# Designing a nanobody against a PspA family protein

The starting design is a nanobody with no well-defined predicted position on its target, a phage shock protein A (PspA) family protein from Saliterribacillus persicus. Every structure and every verdict on binding here is computed, not measured.

Target sequence: MVQRIRSILKSEQKSNDGSLEKEIKNTVGRLQSEMNAKKAQKERLTRAIFEHKDNIIQYDRYSQKAQEDNDLKLANTHITAKEKAKEDLKKLKHKNVKLAEQLEEMDQTYETLSGRLEDYQIRIKEVDNQKQKLEMDKKLSELEAYEEQLQYEVGEAKALLEITQYSNDFEVEKEVNDMK

Starting nanobody: QVQLVESGGGLVQAGGSLRLSCAASGRTDDIYAMGWFRQAQGKEREFVATIRWGSGRTYYTNSVKGRFTISRDDATNTVYLQMNSLKPEDTAIYYCAAEDIINGFGVRSPGKYDYWGQGTQVTVSS

A model of the two together, with the target as the first chain:
Amino acid sequence: MVQRIRSILKSEQKSNDGSLEKEIKNTVGRLQSEMNAKKAQKERLTRAIFEHKDNIIQYDRYSQKAQEDNDLKLANTHITAKEKAKEDLKKLKHKNVKLAEQLEEMDQTYETLSGRLEDYQIRIKEVDNQKQKLEMDKKLSELEAYEEQLQYEVGEAKALLEITQYSNDFEVEKEVNDMK
Amino acid sequence: QVQLVESGGGLVQAGGSLRLSCAASGRTDDIYAMGWFRQAQGKEREFVATIRWGSGRTYYTNSVKGRFTISRDDATNTVYLQMNSLKPEDTAIYYCAAEDIINGFGVRSPGKYDYWGQGTQVTVSS
């Protein structure tokens, strides 16, 4: 596997030596874009949570006023609405926590991969700045080892993107819309 | 809305142990994570350890891993930091912090924590 990976990388190197760097940049950009989409979903959940908290307060007021007016049917209507809003609030809070957990994992992956990209760019510059031949072979060997590690980490980030993209977009939009 | 009350700081010799406690009260059902940060004189506040409230998953900074243990008591909404094999480098003000589920994620970043205790001094002498 390592030799096949090296063969693929060397084949692409003759056309453009920046192909791994570009792949990492694209993956980091996709992580950032998906994180922003998840943050927007979290903001929608937050607004729904606040709306339900406000509704619970208002239904409580309306039920108390209806009780003072001896309108027990209306009081029970408001109590029923309050209890439904409380149940929906629990579901929204649970979804918000799950989304926060996904964002936390994506944020850790993004920070790691962004740091690795920066280190990789520095190592490329060191190779480019070396014109003397004695140090080149050692640094090239070190770079090849680092590239193998980066390929693994990029693969894990791509897997995380697929999991979070599949698991959340449909259910968050459906849950919020179904509560209308 | 969440109040954090710390205890357990003090002076201890190198190699000794301390246990910090942080009791949370108020609207604790909105807590995502609780943890400990520390600030040595002249330095920025840094992450030490945190625990996710729901799952119980723990995170540690590298310099304390294997020596410090964070835990929680479900019945009392209290988080503990057991600090063993203390070094002079561990000397700092230790802050308890809690993160709201509404405002964020990122359990290692102090900027994501909404509620803070007043801090307790831990001093490790040689």

Residues are numbered sequentially along each chain, not by an antibody scheme. Each step mutates the parent, the best design so far.

## 1. R52Y and F105V

Which way do R52Y in CDR2 and F105V in CDR3 move predicted binding? Downward. The binder trades a positive charge for a ring and another ring for a small branched side chain. Neither version docks convincingly, so contacts cannot explain the drop. The parent stays.

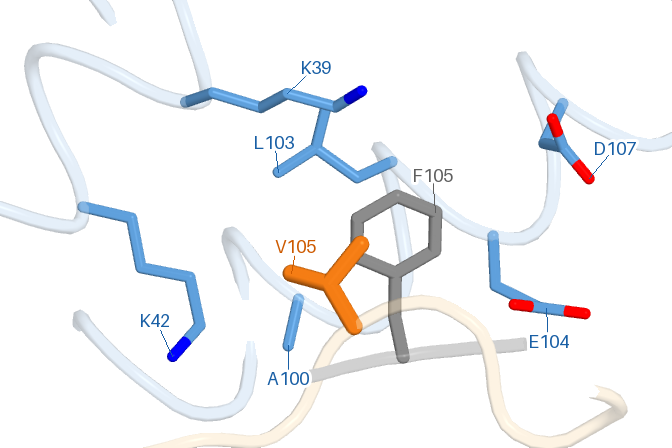
F105V near target K39, A100 and L103, with the old side chain gray, the new one orange and target residues blue. Throughout, dashed lines are the polar contacts of just the one model drawn; the text follows the consensus of the predictions, so the two can differ.

## 2. R57K and G106N

What do R57K in CDR2 and G106N in CDR3 do to binding? They are predicted to enhance it, and the binder now has a definite pose. Its K57 makes no lasting contact, while its N106 grazes target D107. Replacing glycine may steady the loop, though neither mutation is tested alone. Both are carried forward.

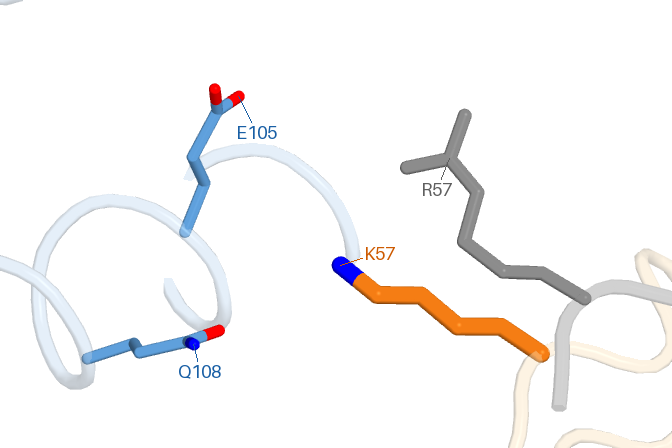
R57K beside target E105 and Q108.

## 3. Y32F and I101L

How do Y32F in CDR1 and I101L in CDR3 affect binding? They impair it in the model. The parent's Y32 rests on target V97 and A100 and hydrogen-bonds to E104 and the A100 backbone. Its I101 lies against target K93 and V97, with a backbone hydrogen bond to K42. Removing the hydroxyl or moving the side-chain branch may disturb this fit, and the pose becomes uncertain. Both are dropped.

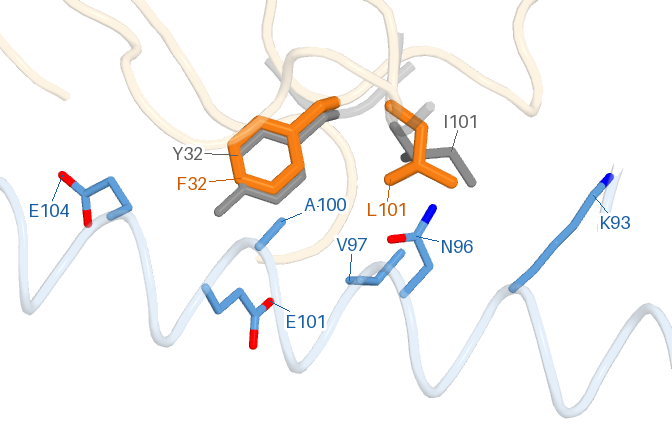
Y32F and I101L among target K93, V97, A100 and E104.

## 4. G104R and N106P

Do G104R and N106P, both in CDR3, reduce or increase predicted binding? They reduce it greatly. The parent's G104 brushes target K42 and A100, and its N106 brushes D107. Arginine adds bulk and positive charge beside a lysine, while proline restricts the backbone. Either could explain why no reliable pose remains. The parent stands.

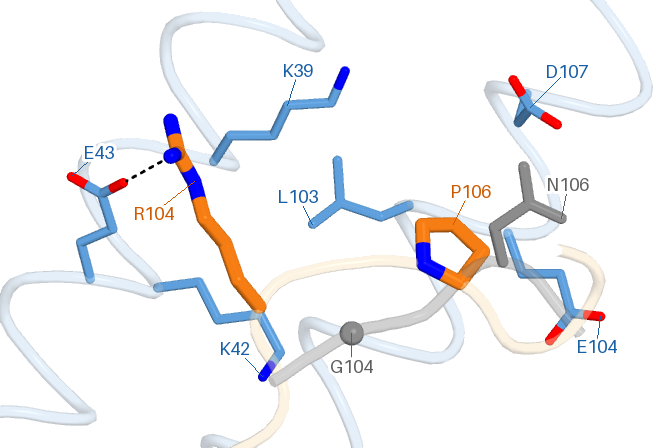
G104R and N106P near target K42, E104 and D107.

## 5. R27S and Y32V

In which direction do R27S and Y32V, both in CDR1, shift affinity? Neither; predicted affinity is about the same. Serine removes a positive charge near target K53. Valine still touches target V97 but gives up the tyrosine's hydrogen bonds.

Elsewhere, binder S55 and K57 gain polar contacts with target E101 and E105, while binder R52, Y59 and I102 each lose one. These trades may cancel, so the tyrosine is not indispensable. The parent is kept.

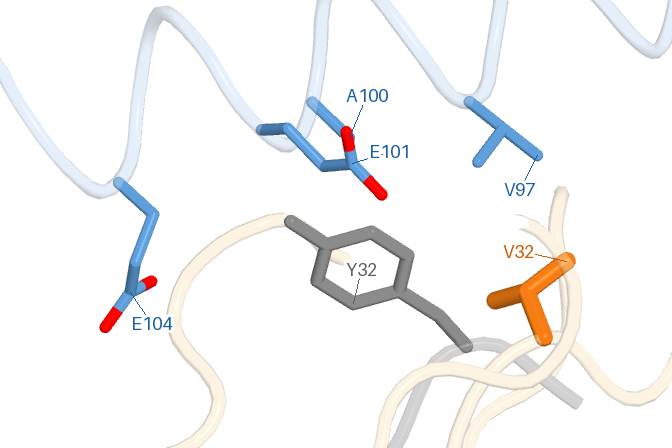
Y32V facing target V97, A100 and E104.

## 6. Y59N and V107K

Which way does binding go with Y59N in CDR2 and V107K in CDR3? It is predicted to deteriorate sharply, leaving no settled pose. The parent's Y59 leans on target E104 and hydrogen-bonds to it, while its V107 just reaches that residue. Asparagine may be too short to replace the ring, and a lysine near this glutamate does not rescue the pair. Neither is kept.

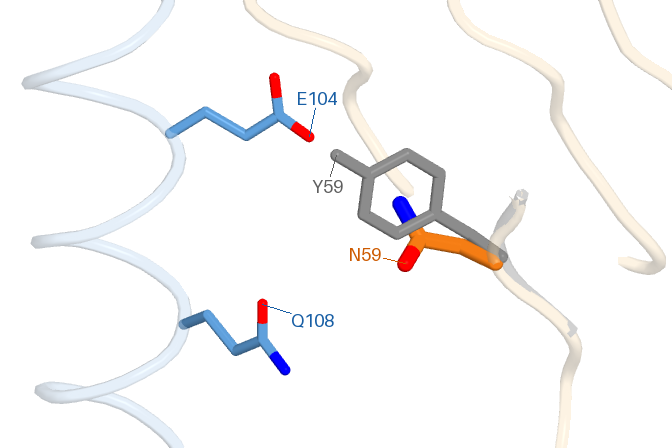
Y59N near target E104 and Q108, with the variant laid onto the parent's pose.

## 7. Y32F and V107A

What do Y32F and V107A do to binding? They weaken it in the prediction, and the docking becomes unclear. The binder loses the hydroxyl that bonds to target E104 and trims a valine beside it. Both Y32F variants fare worse, whereas the Y32V variant holds, so perhaps a ring without its hydroxyl suits this polar spot poorly. The parent remains.

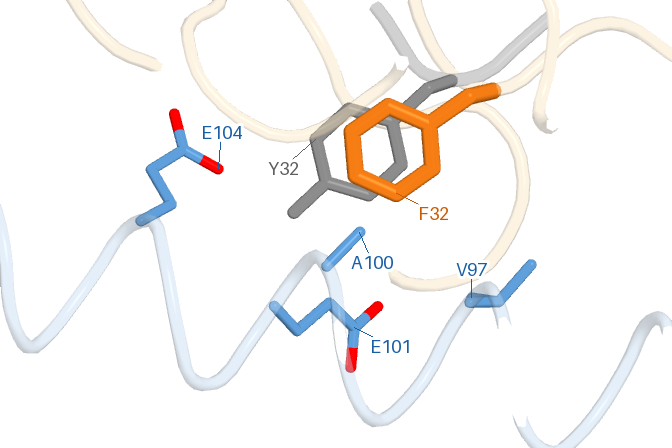
Y32F beside target V97, A100 and E104.

## 8. D30E and F105W

How do D30E in CDR1 and F105W affect binding? They have little predicted effect. Binder D30 forms salt bridges with target K53 and K93, and glutamate keeps only the latter. Binder F105 sits against target K39, A100, L103 and D107, and tryptophan extends that patch to M35 and K42. Meanwhile, binder I101 loses its hold on target K42 and K93. The larger ring appears to fit without a net gain, so the parent stays.

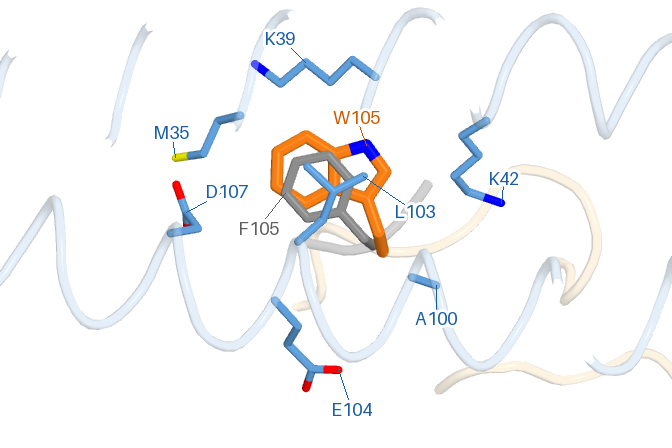
F105W among target M35, K39, K42, A100, L103 and D107.

## 9. K57H and F105L

Do K57H and F105L lower or raise predicted binding? They lower it steeply, and the pose is no longer dependable. The parent's K57 has no regular partner, whereas its F105 covers the patch around target L103. Leucine is hydrophobic but lacks a broad, flat face, making it the likelier cause. Both are discarded.

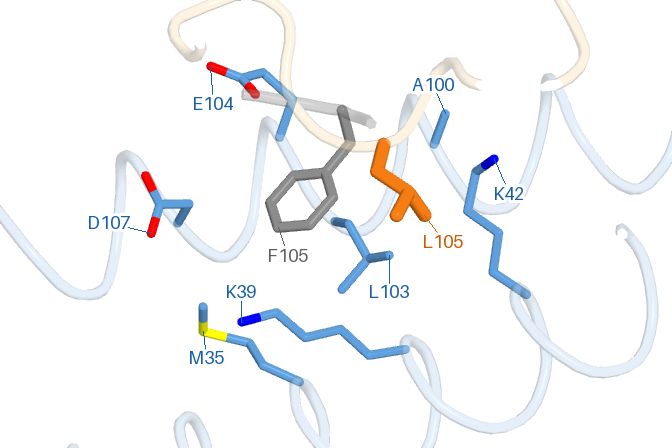
F105L near target K39, A100, L103 and D107.

## 10. I102R and V107F

Where do I102R and V107F, both in CDR3, take affinity? Far downward, by prediction, with no clear pose. The parent's I102 nestles against target T46 and I49, and its backbone bonds to K42. Arginine brings charge to this largely nonpolar patch, while phenylalanine may crowd target E104. The parent is unchanged.

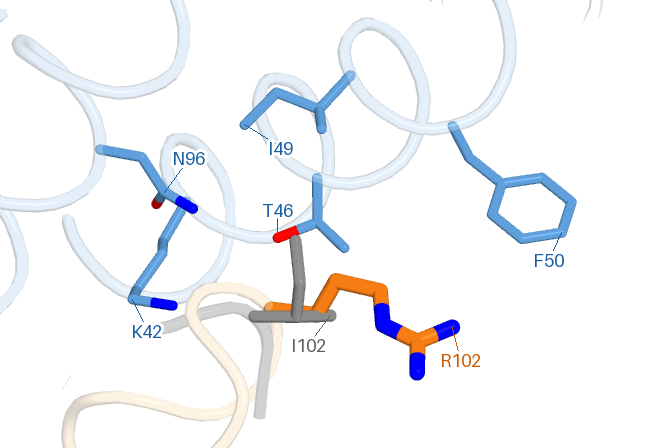
I102R beside target K42, T46, I49 and F50.

## 11. I102V and F105N

Which way do I102V and F105N move binding? Predicted binding falls, and the binder's placement becomes doubtful. Valine shortens the side chain that reaches target T46 and I49, and asparagine replaces the ring on target L103 with a small polar group. Both plausibly cost hydrophobic contact, and neither is carried forward.

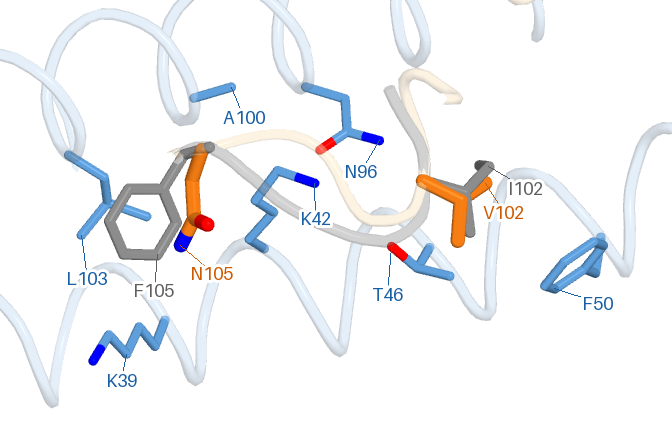
I102V and F105N near target K42, T46, F50 and L103.

## 12. E99I and D114N

What do E99I and D114N, both in CDR3, do to binding? They are predicted to strengthen it. Neither position holds a steady contact before or after, so the effect is probably indirect, through loop shape or the removal of negative charge near an acidic surface. Target E104 gains hydrogen bonds to the backbone of binder N106 and V107, while losing polar links to binder Y32, R52 and Y59. This variant becomes the parent.

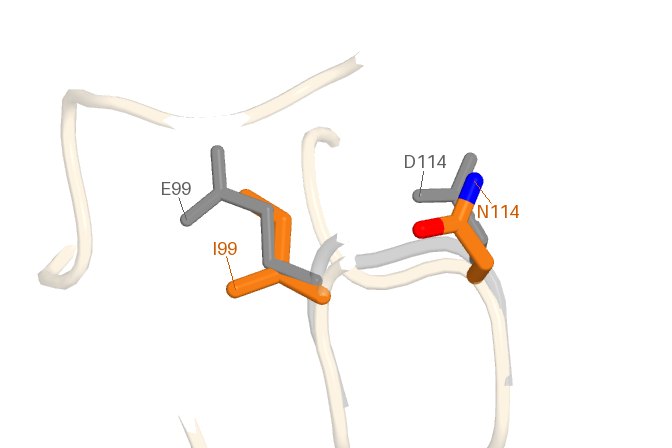
E99I and D114N, with no target residue close enough to be drawn.

## 13. R27K and F105D

How do R27K and F105D affect binding? They impair it in the model. Binder R27 has no steady contact, but lysine there approaches the like-charged target K53. Binder F105 touches target K39 and L103, while aspartate keeps only L103. The CDR3 backbone bonds to target E104 also disappear, and regained links from binder R52 and Y59 apparently do not compensate. The parent is retained.

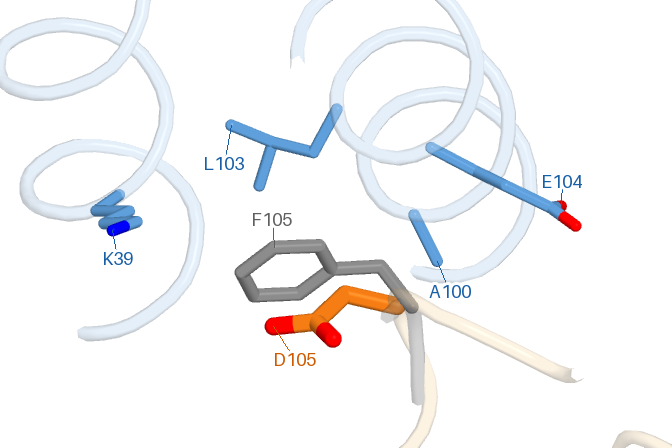
F105D beside target K39, A100, L103 and E104.

## 14. F105L and R108P

Do F105L and R108P, both in CDR3, reduce or increase predicted binding? They reduce it severely, and no trustworthy pose emerges. Leucine again replaces the ring against target K39 and L103. Binder R108 only skims target Q108, but proline could distort the loop. Both are set aside.

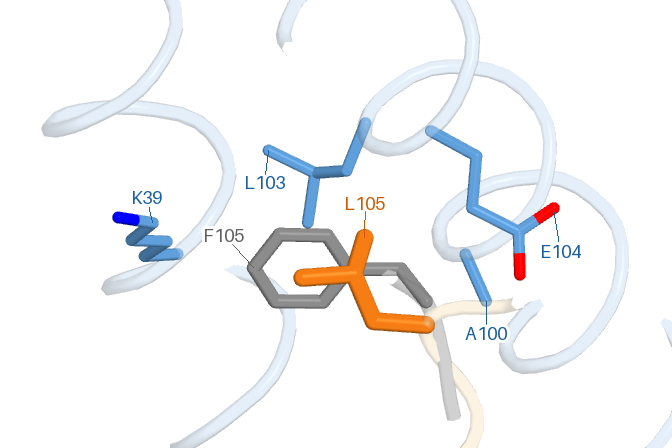
F105L facing target K39, A100 and L103.

## 15. R52L and I101N

In which direction do R52L and I101N shift affinity? Upward; predicted affinity rises greatly. Leucine gives up binder R52's salt bridge with target E101 and hardly reaches that residue. Asparagine keeps binder I101's contact with target V97 but loses those with K42 and K93.

These losses do not explain the gain. The smaller side chains may let the loops settle differently, since binder Y32 regains its bond to target E104 and binder Y59 now rests on target Q108. Both are kept, and neither can take sole credit.

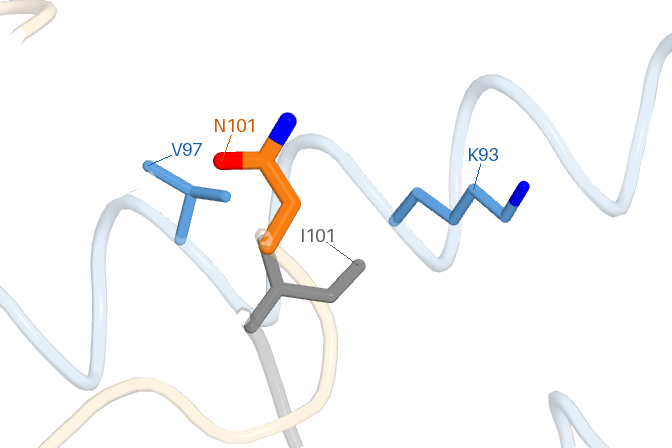
I101N beside target K93 and V97.

## What this target wants

The best design combines R52L, R57K, E99I, I101N, G106N and D114N. Its predicted binding far exceeds the start's, with moderate confidence in the interface.

Final nanobody: QVQLVESGGGLVQAGGSLRLSCAASGRTDDIYAMGWFRQAQGKEREFVATILWGSGKTYYTNSVKGRFTISRDDATNTVYLQMNSLKPEDTAIYYCAAIDNINGFNVRSPGKYNYWGQGTQVTVSS

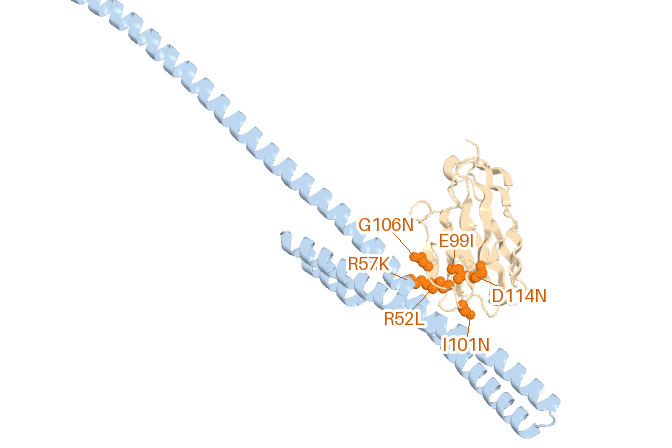
The final complex, with the target pale blue, the binder pale orange and side chains that differ from the start as orange spheres.

The predictions favor a binder that meets the target's helices mainly through CDR3. They favor a large aromatic at binder 105, against target K39, A100 and L103, and isoleucine at binder 102, against target I49 and F50. Binder G104 and V107 offer backbone hydrogen bonds to target K42 and E104, while binder N106 and R108 supply polar partners for target D107.

Around this loop, binder Y32 and Y59 rest on target E104. The favored pairs are leucine at binder 52 with asparagine at 101, and uncharged residues at binder 99 and 114.

Because mutations come in pairs, the cautions are inferences. The predictions disfavor nonaromatic side chains at binder 105, phenylalanine at 32, arginine at 102 or 104, proline at 106 or 108, and replacing Y59 or V107.